Tuning a minibinder against a BON domain protein

Target sequence: MARTDYEKMSEQVQKRINEEPGIADPSRISVRTEKAGGLLNRRRVIILEGSISNEAEGERAAEVAQAVLGGSDAVEIENRLVVPLI

Starting binder sequence: DRETLRYLIERPDGDIALLTVVREAPNFFFASYKFKKGGITNRFQYAIIADSIEEAVEIIRKHLEKQGVKVLRKL

Predicted complex (target, then binder):
Amino acid sequence: MARTDYEKMSEQVQKRINEEPGIADPSRISVRTEKAGGLLNRRRVIILEGSISNEAEGERAAEVAQAVLGGSDAVEIENRLVVPLI
Amino acid sequence: DRETLRYLIERPDGDIALLTVVREAPNFFFASYKFKKGGITNRFQYAIIADSIEEAVEIIRKHLEKQGVKVLRKL
């Protein structure tokens, strides 16, 4: 998959997160793509970073991302979201 | 050489995970754990204000119990 395809995926995921009513402040969530694995098992990972109100919002954001990817098994999703100050 | 405590926890679905609580600053702690669900890897992190690591652990334990996550034992 070409580099611009991964950038487009991240943009589409971000757009859908920004539209998701179950996320209180989507502006605090960023989406990026990261390379993982070695030459024999290279993968792309969609990374969710930033702040959320609770784990359920983080899980919701990842579900939105998974839906955008259309069940593609070539791209992994990873939540690295922080629940601030409890 | 940061002050750290580790616990086994059980999620509501029965999965076992490792909770790590680390002092990042005199009154600031992170508590985090990893789990997989539906092909998604989750590494959630909680930011905690506390006077001691023991207090930080009690805060995260109470929070996780409200979510149905049991803290099983210290490692």

The target is a BON domain-containing protein from a Spirochaetaceae bacterium. The 75-residue binder lays its fourth strand alongside the target's stretch from I77 to I86, pairing backbone to backbone. Its side chains also reach a target helix bearing E55, E59, A62 and Q66. All structures here, and every gain, loss or tie in binding, are computational estimates rather than measurements. Each round makes its swaps in the binder, working from the current lead, the best design so far.

1. What do F44->L and Q45->W do? F44 lies against target I52, E55, G58, E59, N79 and L81, while Q45 pairs its backbone with target L81 and V83. Prediction: binding is about the same, so the start remains the current lead. L44 touches only E55, but W45 keeps the pairing and adds packing on R80 and V82, which may offset the loss.

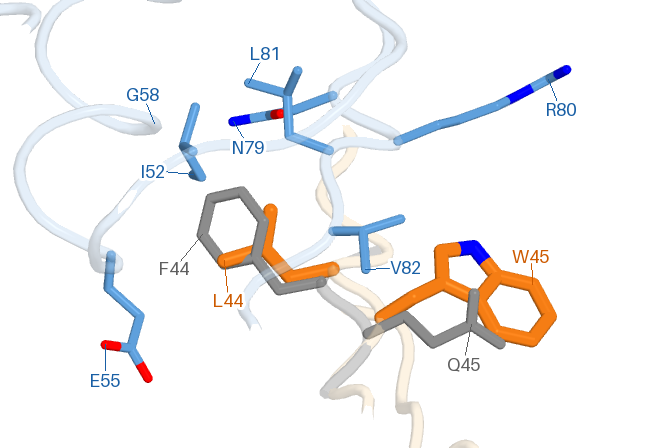
F44->L and Q45->W near target E55, R80 and V82, with old side chains gray, new ones orange and target residues blue. Only one of the repeated predictions is pictured each time, with dashes for its possible hydrogen bonds; the text goes by what most predictions agree on, which may be fewer bonds.

2. How about T41->D with R43->Y? Both positions form backbone hydrogen bonds to target N79, and T41 also bonds to I77 and rests on E78. Prediction: affinity is essentially unchanged, and neither swap is kept. The N79 bonds survive, though D41 loses I77 and E78. Backbone pairing can probably accommodate varied side chains here.

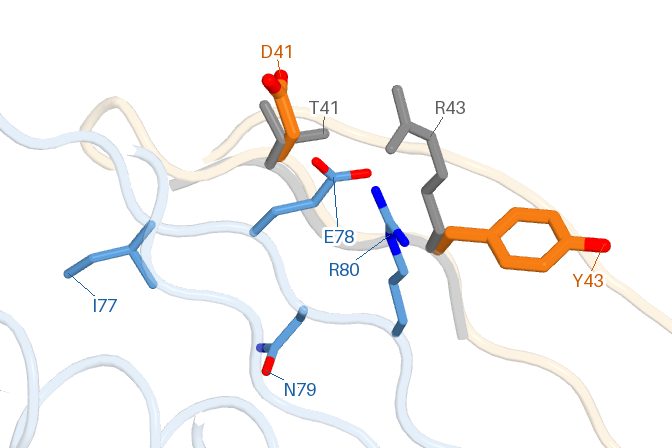
T41->D and R43->Y beside target I77 to R80.

3. What follows from I40->L and Q45->E? I40 nestles against target A62, Q66 and I77, and Q45 takes part in the strand pairing. Prediction: the pair weakens binding and is dropped. No reliable bound arrangement emerges. Leucine's different branching might fit the I40 patch poorly, but the two effects cannot be separated.

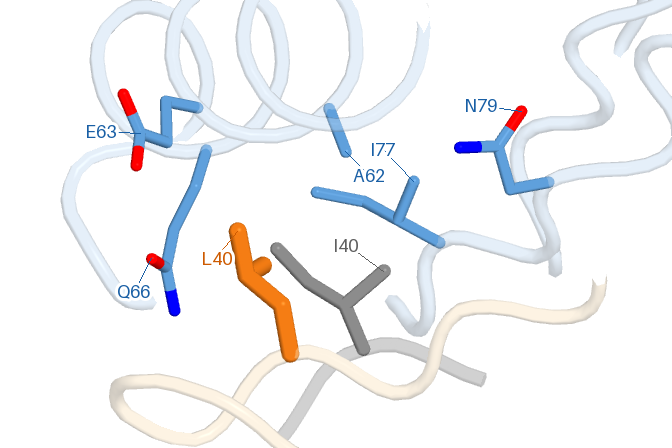
I40->L near target A62, Q66 and I77.

4. What does R43->I do alone? R43 meets the target only through backbone bonding to N79. Prediction: this design binds more tightly and becomes the current lead. I43 keeps that bonding and packs on target E78. Isoleucine branches close to the backbone and favors strands, so it may steady the paired edge. Elsewhere, binder Q45 gains a hydrogen bond to the target's R80 backbone, and binder H63 replaces Y33 as a partner of target E55.

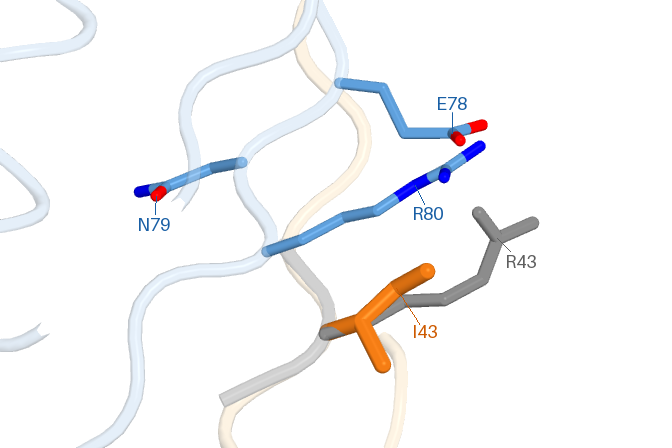
R43->I beside target E78, N79 and R80.

5. What happens with Q45->F and H63->M? Besides bonding to the target's R80 backbone, Q45 touches V82 and pairs with V83. H63, on the binder's helix, bonds to target E55 and touches L85. Prediction: affinity is far lower, and both swaps are discarded. The complex cannot be modelled with confidence. Neither new side chain can donate a hydrogen bond, though that alone may not explain the drop.

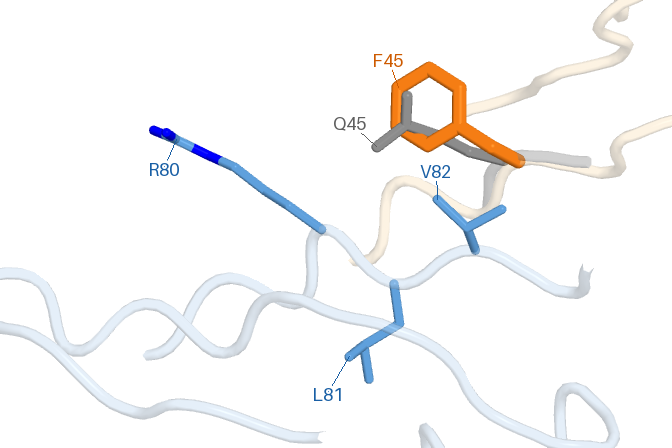
Q45->F near target R80, L81 and V82.

6. Next, what of N42->Q and I43->K? N42 hydrogen-bonds to target N79, and I43 pairs with N79 while leaning on E78. Prediction: the design binds much more weakly, leaving the current lead in place. With no dependable pose, the cause is uncertain. Longer, more flexible side chains may hold the middle of the strand less steadily.

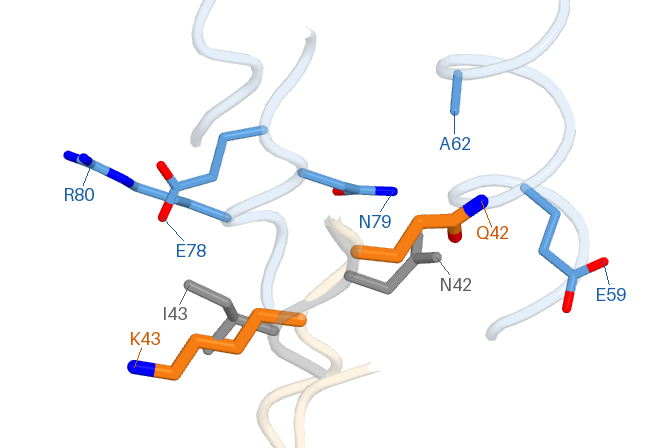
N42->Q and I43->K near target E59, E78 and N79.

7. And if the same residues, with their contacts to target N79 and E78, become N42->S and I43->Y? Prediction: binding is sharply diminished, and the pair is set aside. The binder finds no convincing placement. Tyrosine at 43 is tolerated in round 2, so suspicion falls on serine, perhaps too short to reach N79, although the accompanying residues differ.

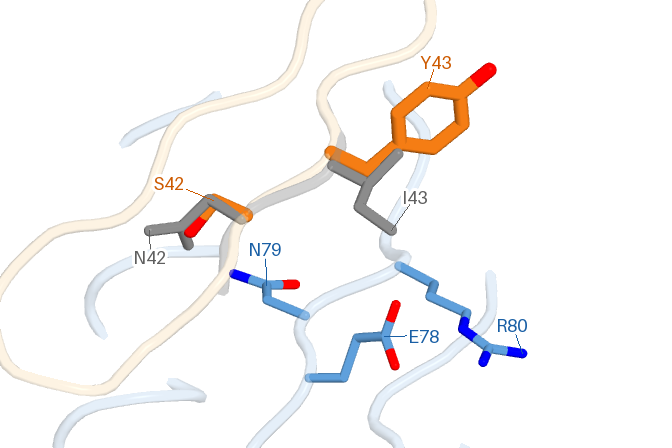
N42->S and I43->Y beside target E78, N79 and R80.

8. How do F44->L and H63->F fare? In the current lead, F44 rests on target E55, while H63 bonds to E55 and touches L85. Prediction: the design binds worse and is not kept. L44 only grazes E55, and F63 shifts to target I86. Loosening the hold on E55 from both positions at once is a plausible cause.

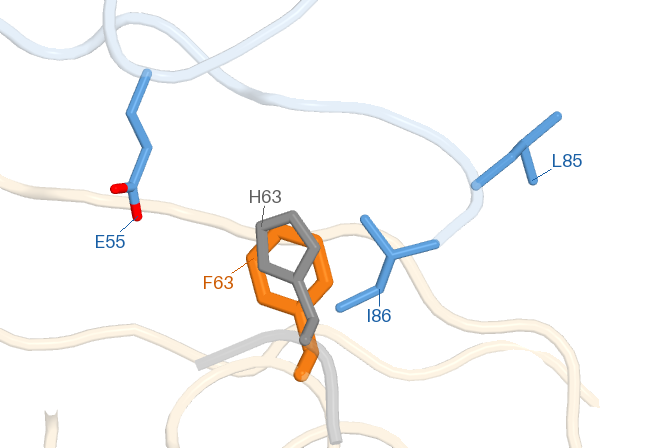
H63->F near target E55, L85 and I86.

9. What comes of Y46->F and H63->N? Both old residues hydrogen-bond to target E55 and pack on E55 and L85, and Y46 also covers V83. Prediction: affinity holds about level, so the current lead stands. F46 keeps the packing without the hydrogen bond, and N63 still bonds to E55. The ring at 46 seems to matter more than its hydroxyl.

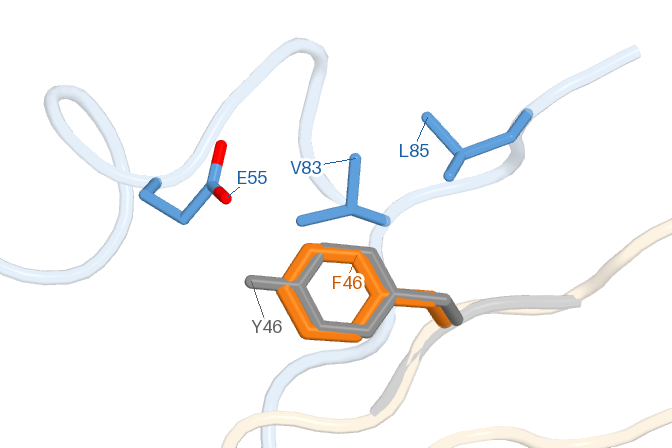
Y46->F against target E55, V83 and L85.

10. What is the effect of Q45->N with A47->S? Q45 contacts target R80, V82 and V83, and A47 pairs its backbone with V83 and L85. Prediction: binding hardly changes, and neither swap is adopted. Both new residues reproduce the old contacts, probably because the shorter amide still reaches R80 and serine leaves backbone pairing undisturbed.

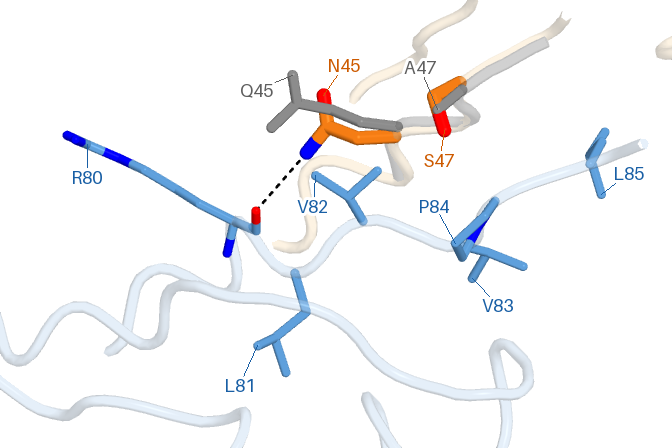
Q45->N and A47->S along target R80 to L85.

11. Where do Q45->F and Y46->A take the design? Q45 meets target R80, V82 and V83, while Y46 spans E55, V83 and L85. Prediction: they greatly weaken binding and are left behind. No trustworthy complex results. Alanine removes the ring bridging the target's helix and strand, a likely cost, but F45 also features in round 5's decline and may share the blame.

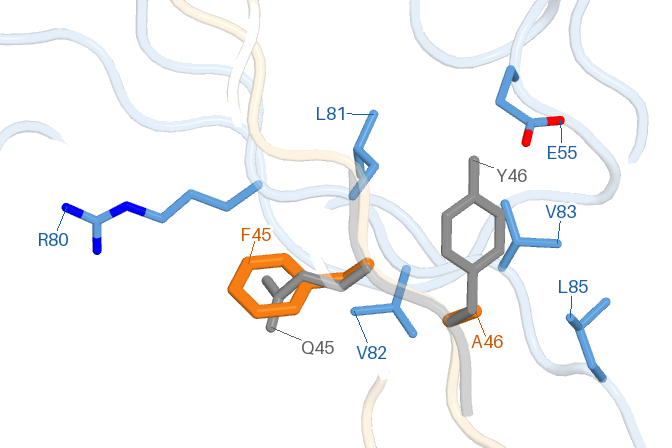
Q45->F and Y46->A near target E55, V82, V83 and L85.

12. What about Q45->E with H63->F? The old side chains hydrogen-bond to the target's R80 backbone and to E55, respectively. Prediction: the design binds about as well as the current lead, which stays. Both bonds vanish, but E45 keeps backbone pairing and F63 packs on target V83 and L85. Binder R11 forms salt bridges with target E55 and E59, and binder Y33 bonds to E55 again, possibly compensating.

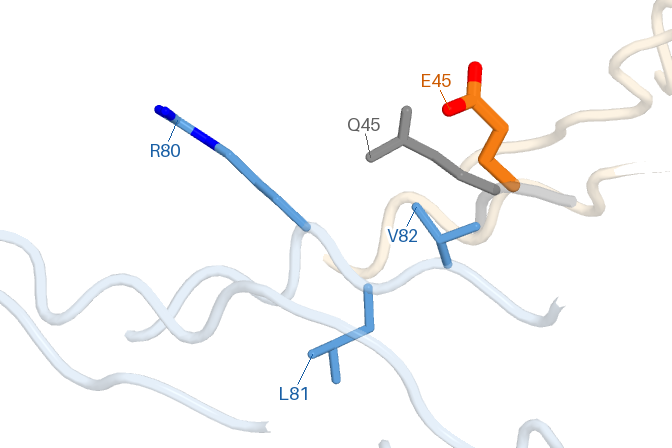
Q45->E beside target R80, L81 and V82.

13. How does the binder respond to I43->L and Y46->M? I43 sits on target E78 and pairs with N79, and Y46 contacts E55, V83 and L85. Prediction: affinity is much lower, so neither swap carries forward. The bound position is too uncertain to interpret. Both replacements are hydrophobic, so shape may be the issue: one loses branching near the backbone and the other a flat ring.

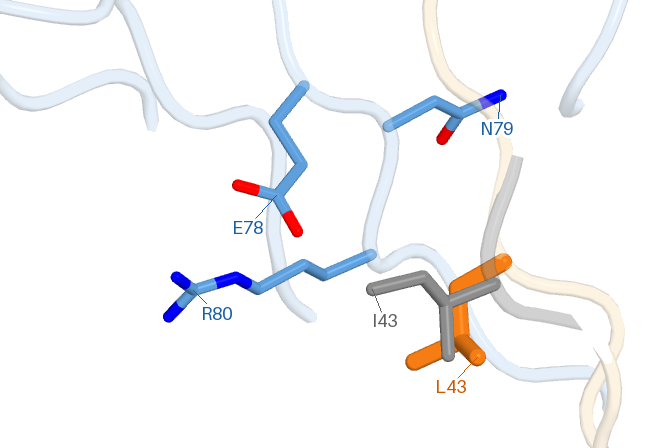
I43->L beside target E78, N79 and R80.

14. What do I43->Y and A47->I bring? I43 touches target E78 and N79, while A47 offers backbone bonds to V83 and L85. Prediction: there is no clear change in binding, and the current lead is retained. Y43 packs on E78 and R80, and I47 reaches V82. Binder Q45 loses its contacts with those same R80 and V82 residues, so the added bulk may simply trade one contact for another.

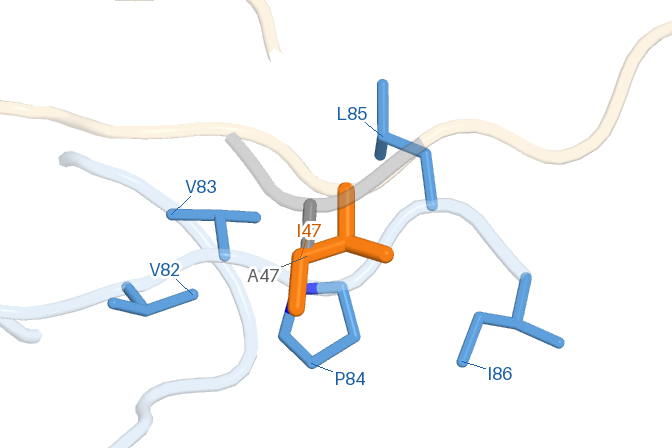
A47->I along target V82 to I86.

15. What happens under F44->H and Y46->R? Both old rings lie on target E55, with Y46 also bonding to it and covering V83 and L85. Prediction: the design binds far worse and is discarded. Modelling yields no settled pose. Arginine might seem a good partner for glutamate, but these more polar side chains probably replace the nonpolar packing poorly.

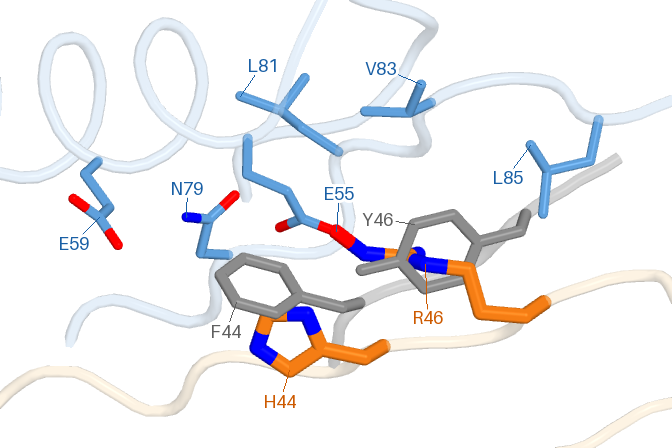
F44->H and Y46->R near target E55, E59, V83 and L85.

16. What results from R23->K and N42->H? R23, on the binder's second strand, has no lasting target contact, and N42 hydrogen-bonds to target N79. Prediction: the pair greatly boosts binding, making this the current lead. H42 keeps the bond and adds packing on target E59 and N79, while K23 stays unengaged. A rigid polar ring may fill this spot better than asparagine, glutamine or serine, though neither swap is tested alone.

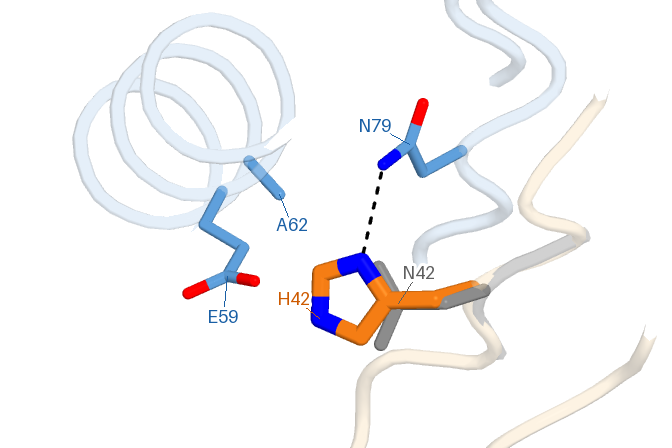
N42->H near target E59, A62 and N79.

17. How do D13->E and Q67->R play out? D13 sits in a binder loop without steady target contact, and Q67, on the helix, just brushes target E55. Prediction: they strengthen binding, and both join the current lead. R67 packs on E55 and forms a salt bridge with it, and binder K37 regains its salt bridge to target E59. Charge pairing is the likely reason, though a contribution from E13, still without steady contact, cannot be excluded.

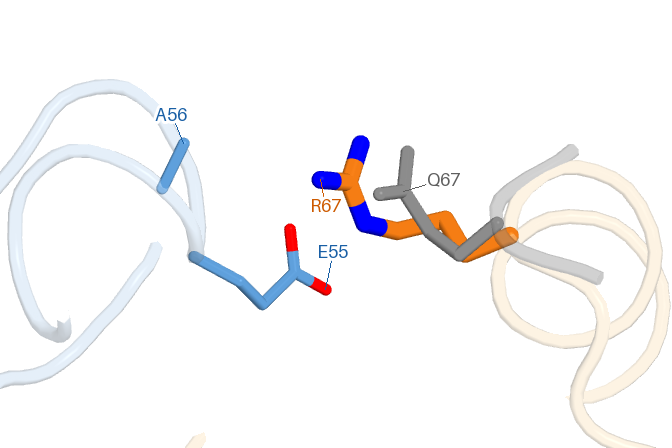
Q67->R near target E55 and A56.

The best design overall comes from round 17 and carries D13->E, R23->K, N42->H, R43->I and Q67->R. It is predicted to bind far more tightly than the start, with a confidently modelled interface.

Final binder sequence: DRETLRYLIERPEGDIALLTVVKEAPNFFFASYKFKKGGITHIFQYAIIADSIEEAVEIIRKHLEKRGVKVLRKL

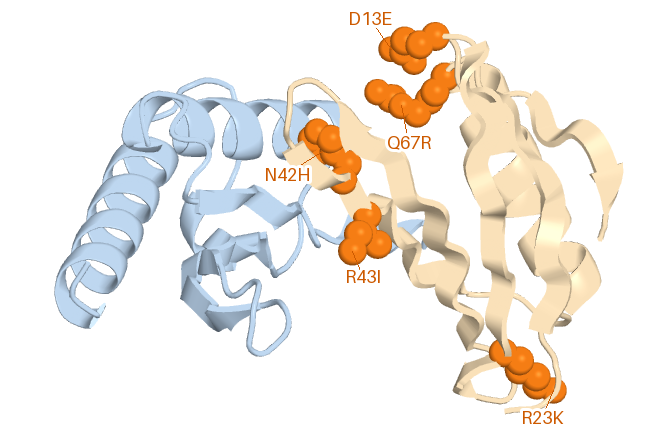
The whole final complex, with the target pale blue, the binder pale orange and side chains that differ from the start as orange spheres.

For this target, the predictions favor a binder strand that pairs through positions 41, 43, 45 and 47 with target I77, N79, V83 and L85. Isoleucine at 43, over target E78, is the only gain isolated to one swap. Positions 45 and 47 accept several side chains, although both designs with F45 fare badly.

Toward the target's helix, the favored design keeps isoleucine at 40, a hydrogen-bonding histidine at 42, and aromatic rings at 44 and 46. The acidic target residues E55 and E59 suit hydrogen-bond donors and positive charges around that packing, supplied by binder H63, R67 and K37. Binder I48, I49 and I59 add nonpolar cover for target L85 and I86.

The predictions argue against losing the ring at 46, placing glutamine or serine at 42, or giving up contacts with target E55 without replacing them. These cautions all rest on paired swaps, so they are less certain for any one position.